# Designing a nanobody against a PD-(D/E)XK endonuclease-like domain-containing protein

Target sequence: MIQFDEKSHTYTLDGVELPSVTHICRFLAYDYKSDKPWLAETAARRGTAVHEACALIDYGETPEETPEIAGYLKAYRRFLKDYRPDWELIEHPMGNLEFGYAGTLDRYGTLYDGRSCILDIKTGQLHGPSLRAQLTAYQELMPPWHSTPDYLYALKLSKDGTYELTEVRYDLELLKICLFMNQAVERKNHA

Starting nanobody, numbered sequentially along the chain: QVQLQESGGGLVQAGGSLRLSCAASGFTFSLNIMGWYRQAPGKEREFVAKIYRNGGTLYADSVKGRFTISRDNAKNTVYLQMNSLKPEDTAVYYCARVRHARGVYVNYWGQGTQVTVSS

The two are predicted to dock like this:
Amino acid sequence: MIQFDEKSHTYTLDGVELPSVTHICRFLAYDYKSDKPWLAETAARRGTAVHEACALIDYGETPEETPEIAGYLKAYRRFLKDYRPDWELIEHPMGNLEFGYAGTLDRYGTLYDGRSCILDIKTGQLHGPSLRAQLTAYQELMPPWHSTPDYLYALKLSKDGTYELTEVRYDLELLKICLFMNQAVERKNHA
Amino acid sequence: QVQLQESGGGLVQAGGSLRLSCAASGFTFSLNIMGWYRQAPGKEREFVAKIYRNGGTLYADSVKGRFTISRDNAKNTVYLQMNSLKPEDTAVYYCARVRHARGVYVNYWGQGTQVTVSS
Repeated sequence: MIQFDEKSHTYTLDGVELPSVTHICRFLAYDYKSDKPWLAETAARRGTAVHEACALIDYGETPEETPEIAGYLKAYRRFLKDYRPDWELIEHPMGNLEFGYAGTLDRYGTLYDGRSCILDIKTGQLHGPSLRAQLTAYQELMPPWHSTPDYLYALKLSKDGTYELTEVRYDLELLKICLFMNQAVERKNHA
Repeated sequence: QVQLQESGGGLVQAGGSLRLSCAASGFTFSLNIMGWYRQAPGKEREFVAKIYRNGGTLYADSVKGRFTISRDNAKNTVYLQMNSLKPEDTAVYYCARVRHARGVYVNYWGQGTQVTVSS
């Protein structure tokens, strides 16, 4: 059974500790050149708040909308109106012992026209290779009793209340490169 | 305010059946995952069954083939049909609204209903 320990910030599956999707894909993130680390921390906290509020909206609740996140939630509500998703999985933890990683899936479900998808909510800059690796990683975590999604999407929410829905191409080779790099970097030299 | 009220527990002989019900209010029932958990004396609370928004189900191995979870969205109610009951099924059964936040379970729990299976 997959477990996430928020205190240690780790996933375990059947007692085996696994790195996260975002951790294994970190080599594809651009350097933000932050000599102001509090900006990155602030953006991360805002992203977490937006994800939690979007989940509450999908559960049929009205989240608290601070000025900091209100525009992002307006964007999400516009997306919901336009695409009318029927979400089956929301913020769902998954792991794979064969590939050796775990993560939390943002959304899996169907859109108004019946197409199935995995959808990852983003509040920051999109980076094509990082998105391909991340969304491919989530698809490989899907349990066999769920249908393979027809599409992989990144949903970018913006402060001004607009959104961008971008189809992301499945890229298993890029994911494998990320996995190999992570293994090489974390290997101990003397143990 | 969220409320989950279990009913249908009681004393039953081994091999018998019980149907548990859980009436929900204070949230949009049809948009949420519902589940059943149980806790025997001196043991940790354990997963029994859950039912997803689209009606898909998942069961603990110890109850597969004997227990059936179902939901009625019109009545805001989730059910657990328990057949072929064994003494080891004796526990307090909890209805739950099942959620995850940042990879952590953040379930809302009912008060529980006692199920006792005698030999």

All structures and outcomes here are computed predictions, and none has been checked by experiment.

## The binder loops around target Y59, E52 and E88

Problem 1. Binder N32, in CDR1, rests against target Y59 and hydrogen-bonds to its backbone. Binder R99, in CDR3, touches the same tyrosine and forms a salt bridge with target E61. How does N32R+R99I compare with the starting sequence?

Solution. It is strongly disfavored by the calculation, so the start remains the parent sequence. No reliable binding pose emerges. Isoleucine cannot form a salt bridge and arginine may crowd position 32, so either change could be responsible.

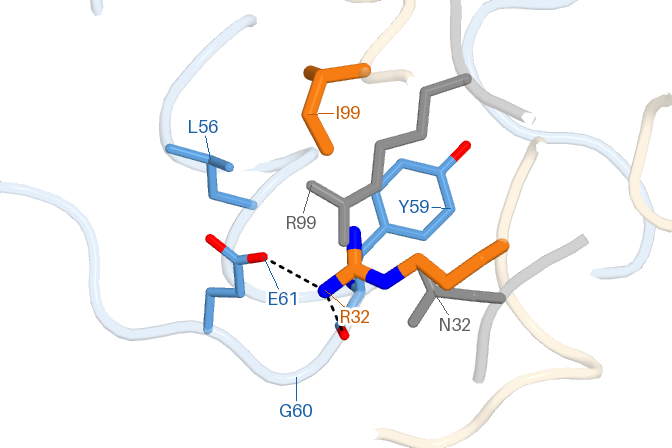
N32R+R99I near target Y59 and E61, with old side chains gray, new ones orange and target residues blue. These views use one predicted model apiece and draw its polar contacts as dashes; only those that persist from model to model count as bonds in the text.

Problem 2. Binder R102 forms salt bridges with target E6 and E52 and touches T48, while binder R99 pairs with target E61. What does R99L+R102S do?

Solution. It is predicted to diminish binding sharply and is dropped. The complex is too uncertain to read, but stripping positive charge from a loop facing glutamates is a plausible cause.

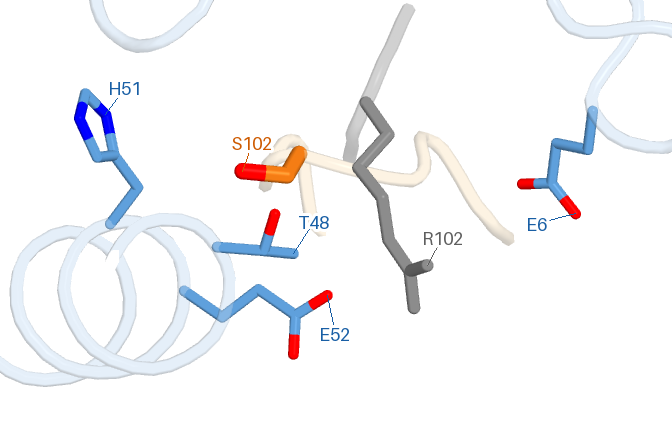
R102S near target E6, T48 and E52.

Problem 3. Binder R53, in CDR2, lies against target W87 and hydrogen-bonds to its backbone. What about R53T+R99W, which also replaces the arginine beside target Y59 and E61?

Solution. The calculation heavily disfavors it, leaving the parent sequence in place. The binder cannot be placed with confidence. Threonine may be too short to reach the target strand, and tryptophan offers bulk without charge.

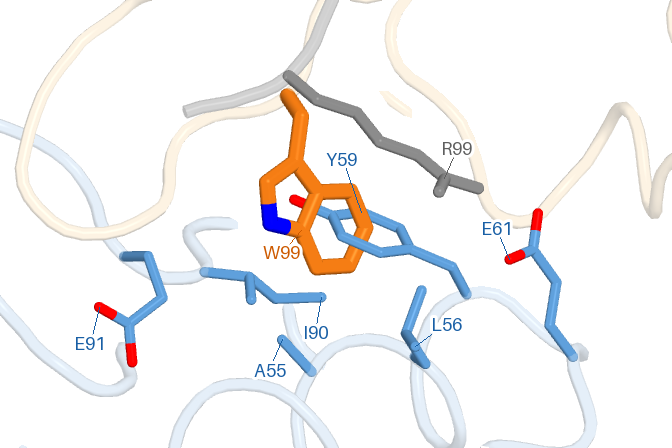
R99W, overlaid on the parent pose, near target L56, Y59 and E61.

Problem 4. Binder N54 touches and hydrogen-bonds to target E88, and binder N32 holds the backbone of target Y59. How does N32Y+N54K fare?

Solution. Predicted binding is about the same, and the changes are not kept. Binder Y32 touches target Y59 and hydrogen-bonds to E61, while binder K54 touches target E88 and pairs with D86. Losses elsewhere, including the salt bridge from binder R97 to target E61, may cancel these gains.

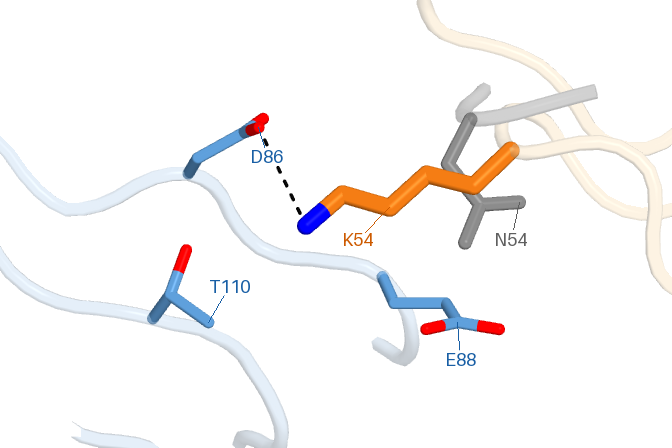
N54K near target D86, E88 and T110.

Problem 5. N32S+R102L replaces the asparagine beside target Y59 and the arginine paired with target E6 and E52. What follows?

Solution. This step is predicted to diminish binding greatly and is discarded. There is no dependable pose to inspect, though leucine is presumably a poor partner for glutamates.

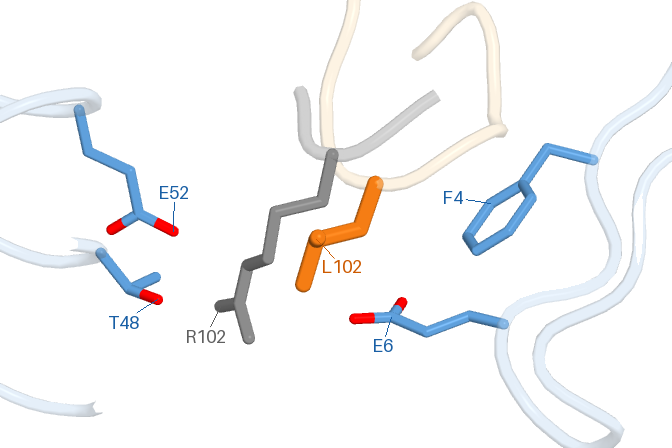
R102L, overlaid on the parent pose, near target E6, T48 and E52.

## The target helix and the strand from D86 to P93

Problem 6. In CDR3, binder H100 touches target P93, and binder A101 has no steady contact. What is the effect of H100I+A101I?

Solution. It is favored by the calculation and becomes the parent sequence. Binder I100 sits against target H92 and P93, and its backbone hydrogen-bonds to target Y59. Binder I101 reaches E52 and Y59 on the target helix, perhaps covering surface that alanine leaves bare, although this step cannot separate the two changes.

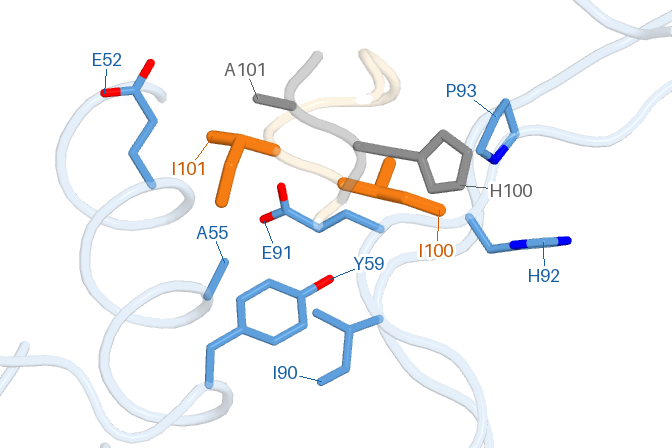
H100I+A101I near target E52, Y59, H92 and P93.

Problem 7. Binder N54 now simply leans on target E88, and binder N107 makes no lasting contact. How does N54R+N107D compare?

Solution. The pair is predicted to boost binding and is carried forward. Binder R54 forms salt bridges with target D86 and E88 and reaches T110. A long, positive side chain seems to suit this acidic strand. Binder D107 has no steady target contact, but it could contribute indirectly.

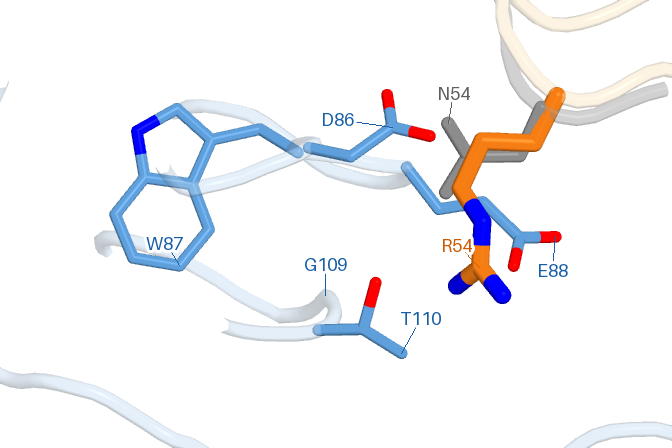
N54R near target D86, E88 and T110.

Problem 8. Binder R54 engages target D86, E88 and T110, whereas binder L58 only grazes target W145. What does R54T+L58I do?

Solution. It is strongly disfavored, so the parent sequence stands. Binder T54 retains only its contact with target E88, and binder I58 brushes target H92. The lost salt bridges are the likeliest cause, though binder I100 also loses target H92 and P93.

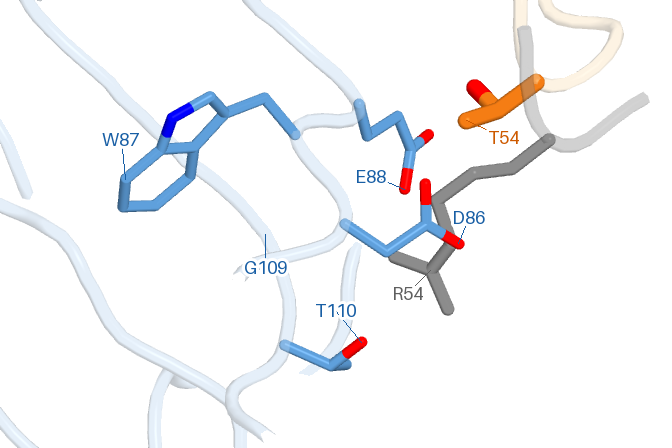
R54T near target D86, E88 and T110.

## CDR3 and its neighbors around target Y59

Problem 9. Binder R99 contacts target Y59, hydrogen-bonds to its backbone and pairs with target E61. Binder V104 touches target F4 and E6. What happens with R99F+V104R?

Solution. Predicted binding falls steeply, and neither change is kept. Binder F99 lies against target L56, Y59 and E61 but cannot form a salt bridge. Binder R104 pairs with target E6 and E52, while binder R102 loses its own bridge to E6. The new arginine may largely compete with its neighbor.

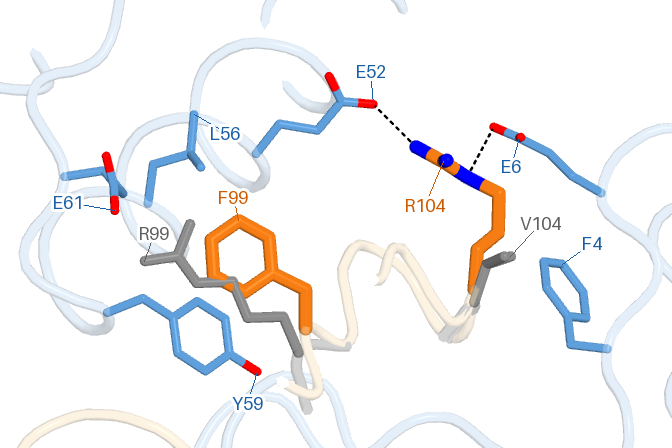
R99F+V104R near target E6, E52, Y59 and E61.

Problem 10. Binder Y52 rests on target E88 and L89, and binder I100 on target H92 and P93. How does Y52F+I100V fare?

Solution. Although chemically conservative, it is heavily disfavored by the calculation and set aside. Binder F52 touches target L89 and H92. Binder V100 keeps its backbone hydrogen bond but trades target H92 and P93 for E91, and binder R54 loses its salt bridge to target E88. These small trims may shift how both loops meet the strand.

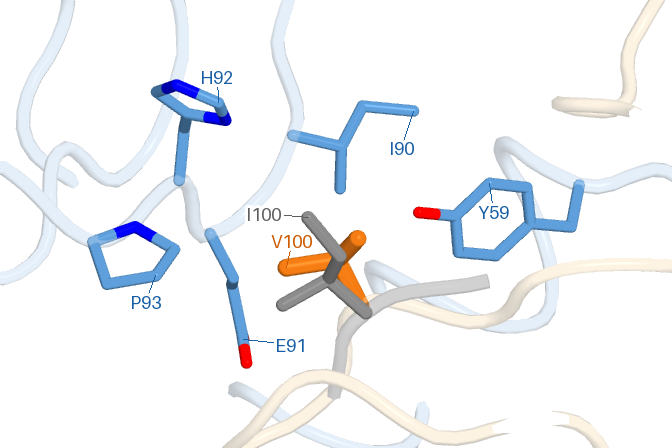
I100V near target E91, H92 and P93.

Problem 11. Binder N32 still hydrogen-bonds to the backbone of target Y59, and binder Y105 skims target H92 and P93. What about N32M+Y105L?

Solution. It is predicted to diminish binding severely, and the parent sequence is retained. No trustworthy pose shows why. Methionine cannot donate asparagine's side-chain hydrogen bond, and binder Y105 might help shape CDR3.

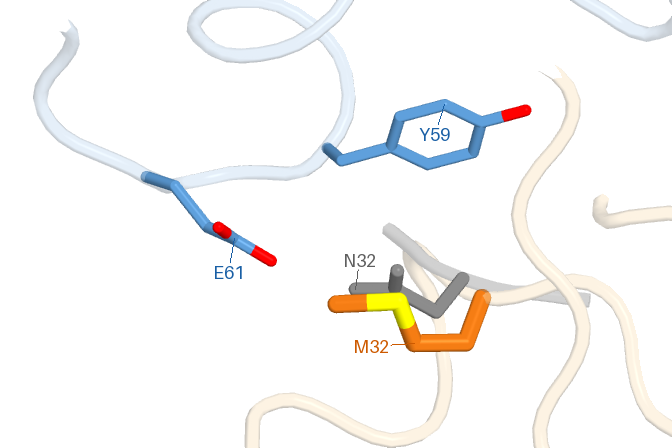
N32M near target Y59 and E61.

Problem 12. R99Y+I100R alters the arginine paired with target E61 and the isoleucine lying on target H92 and P93. What is the result?

Solution. The calculation strongly disfavors this step, and it is dropped. Binder Y99 stays on target Y59 but offers E61 a hydrogen bond instead of a salt bridge. Binder R100 touches target E91 and P93 without pairing its charge. Moving the arginine along by one position apparently does not replace its role.

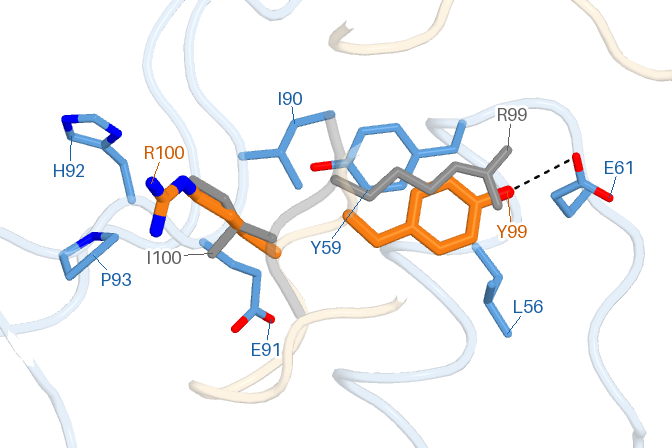
R99Y+I100R near target Y59, E61, E91 and P93.

## CDR2 and CDR3 along target E88 to H92

Problem 13. Binder Y52 still contacts target E88 and L89, and binder I100 contacts target H92 and P93. How does Y52N+I100H compare?

Solution. It is predicted to boost binding and becomes the parent sequence. Binder N52 hardly reaches the target. Histidine, the starting residue at binder position 100, now touches target E91 and H92 and hydrogen-bonds to the E91 backbone, while its own backbone stays bonded to target Y59. The added polar contact may help, or the smaller residue at 52 may let the loops settle differently.

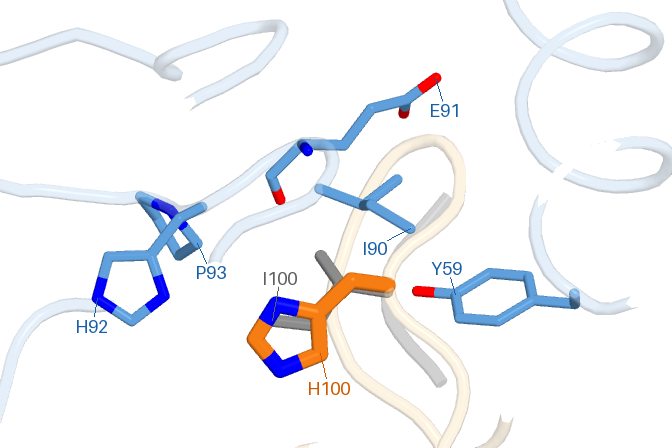
I100H near target Y59, E91 and H92.

Problem 14. Binder R54 pairs with target D86 and touches E88, and binder H100 hydrogen-bonds to the backbone of target E91. What does R54L+H100Y do?

Solution. It is strongly disfavored and is not carried forward. Binder L54 touches only target E88. Binder Y100 spreads over target E91, H92 and P93 but lacks the hydrogen bond to E91, and binder R53 lets go of target W87. Packing alone probably cannot make up for the lost polar contacts.

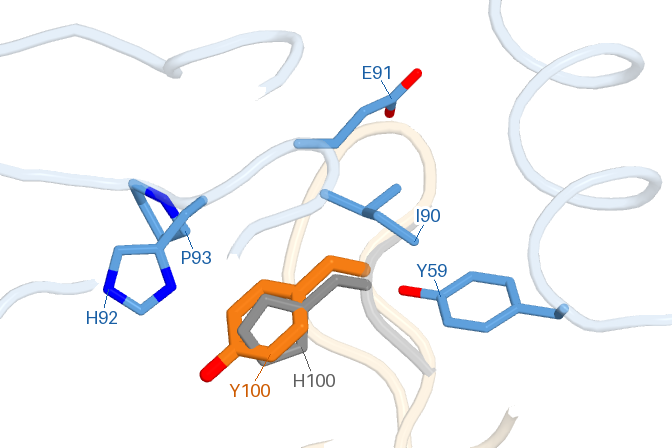
H100Y near target E91, H92 and P93.

Problem 15. Binder H100 sits against target E91 and H92, and binder I101 against target E52, A55, L56 and Y59. How does H100Y+I101K fare?

Solution. A large loss of binding is predicted, so the parent sequence stays. The modelled arrangement is too uncertain to assign contacts. Lysine may bury a charge against a mostly nonpolar helix face, but the tyrosine, also present in the previous step, could be responsible too.

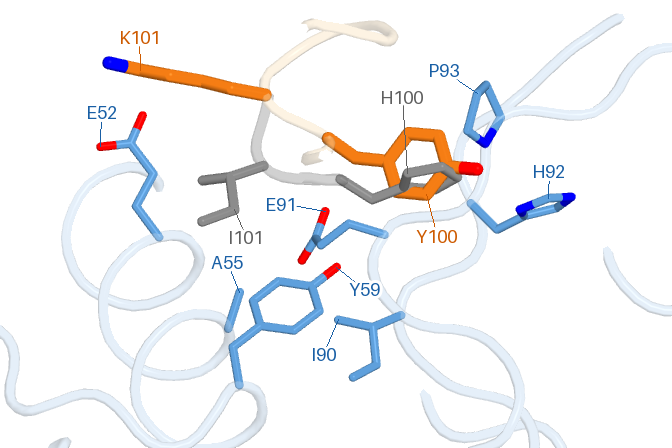
H100Y+I101K near target E52, A55, Y59 and E91.

## The whole interface

The best design in the series differs from the start by Y52N+N54R+A101I+N107D and is strongly favored over it by the calculation, with a confidently predicted interface.

Its sequence: QVQLQESGGGLVQAGGSLRLSCAASGFTFSLNIMGWYRQAPGKEREFVAKINRRGGTLYADSVKGRFTISRDNAKNTVYLQMNSLKPEDTAVYYCARVRHIRGVYVDYWGQGTQVTVSS

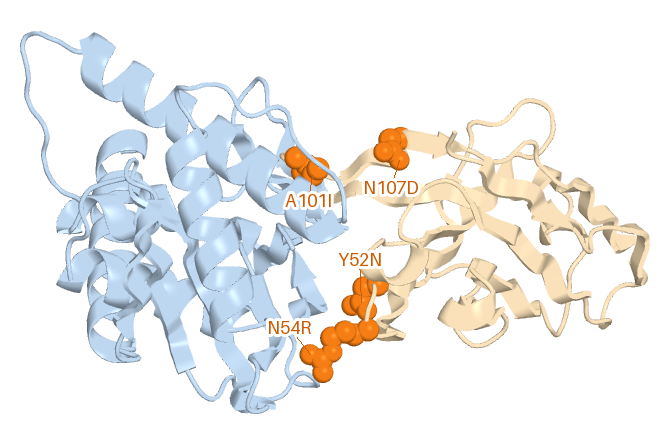
The final complex, with the target pale blue, the binder pale orange and side chains that differ from the start as orange spheres.

The predictions favor a binder that surrounds target Y59 and meets the nearby acidic residues with arginines. Binder R54 pairs with target D86, binder R97 and R99 with target E61, and binder R102 with target E6 and E52. Nonpolar side chains at binder positions 31, 33 and 101 cover target Y59, with isoleucine at 101 extending along the helix. Binder N32, R53 and H100 supply hydrogen bonds to the target backbone.

The calculations disfavor variants that remove arginine from binder position 53, 54, 99 or 102, or that put valine, arginine or tyrosine at 100 or lysine at 101. At position 32, the tyrosine variant is tolerated, whereas those with arginine, serine or methionine are not. Because every step pairs two changes, these preferences are inferences, but together they argue against trading a well-placed salt bridge or hydrogen bond for bulk alone.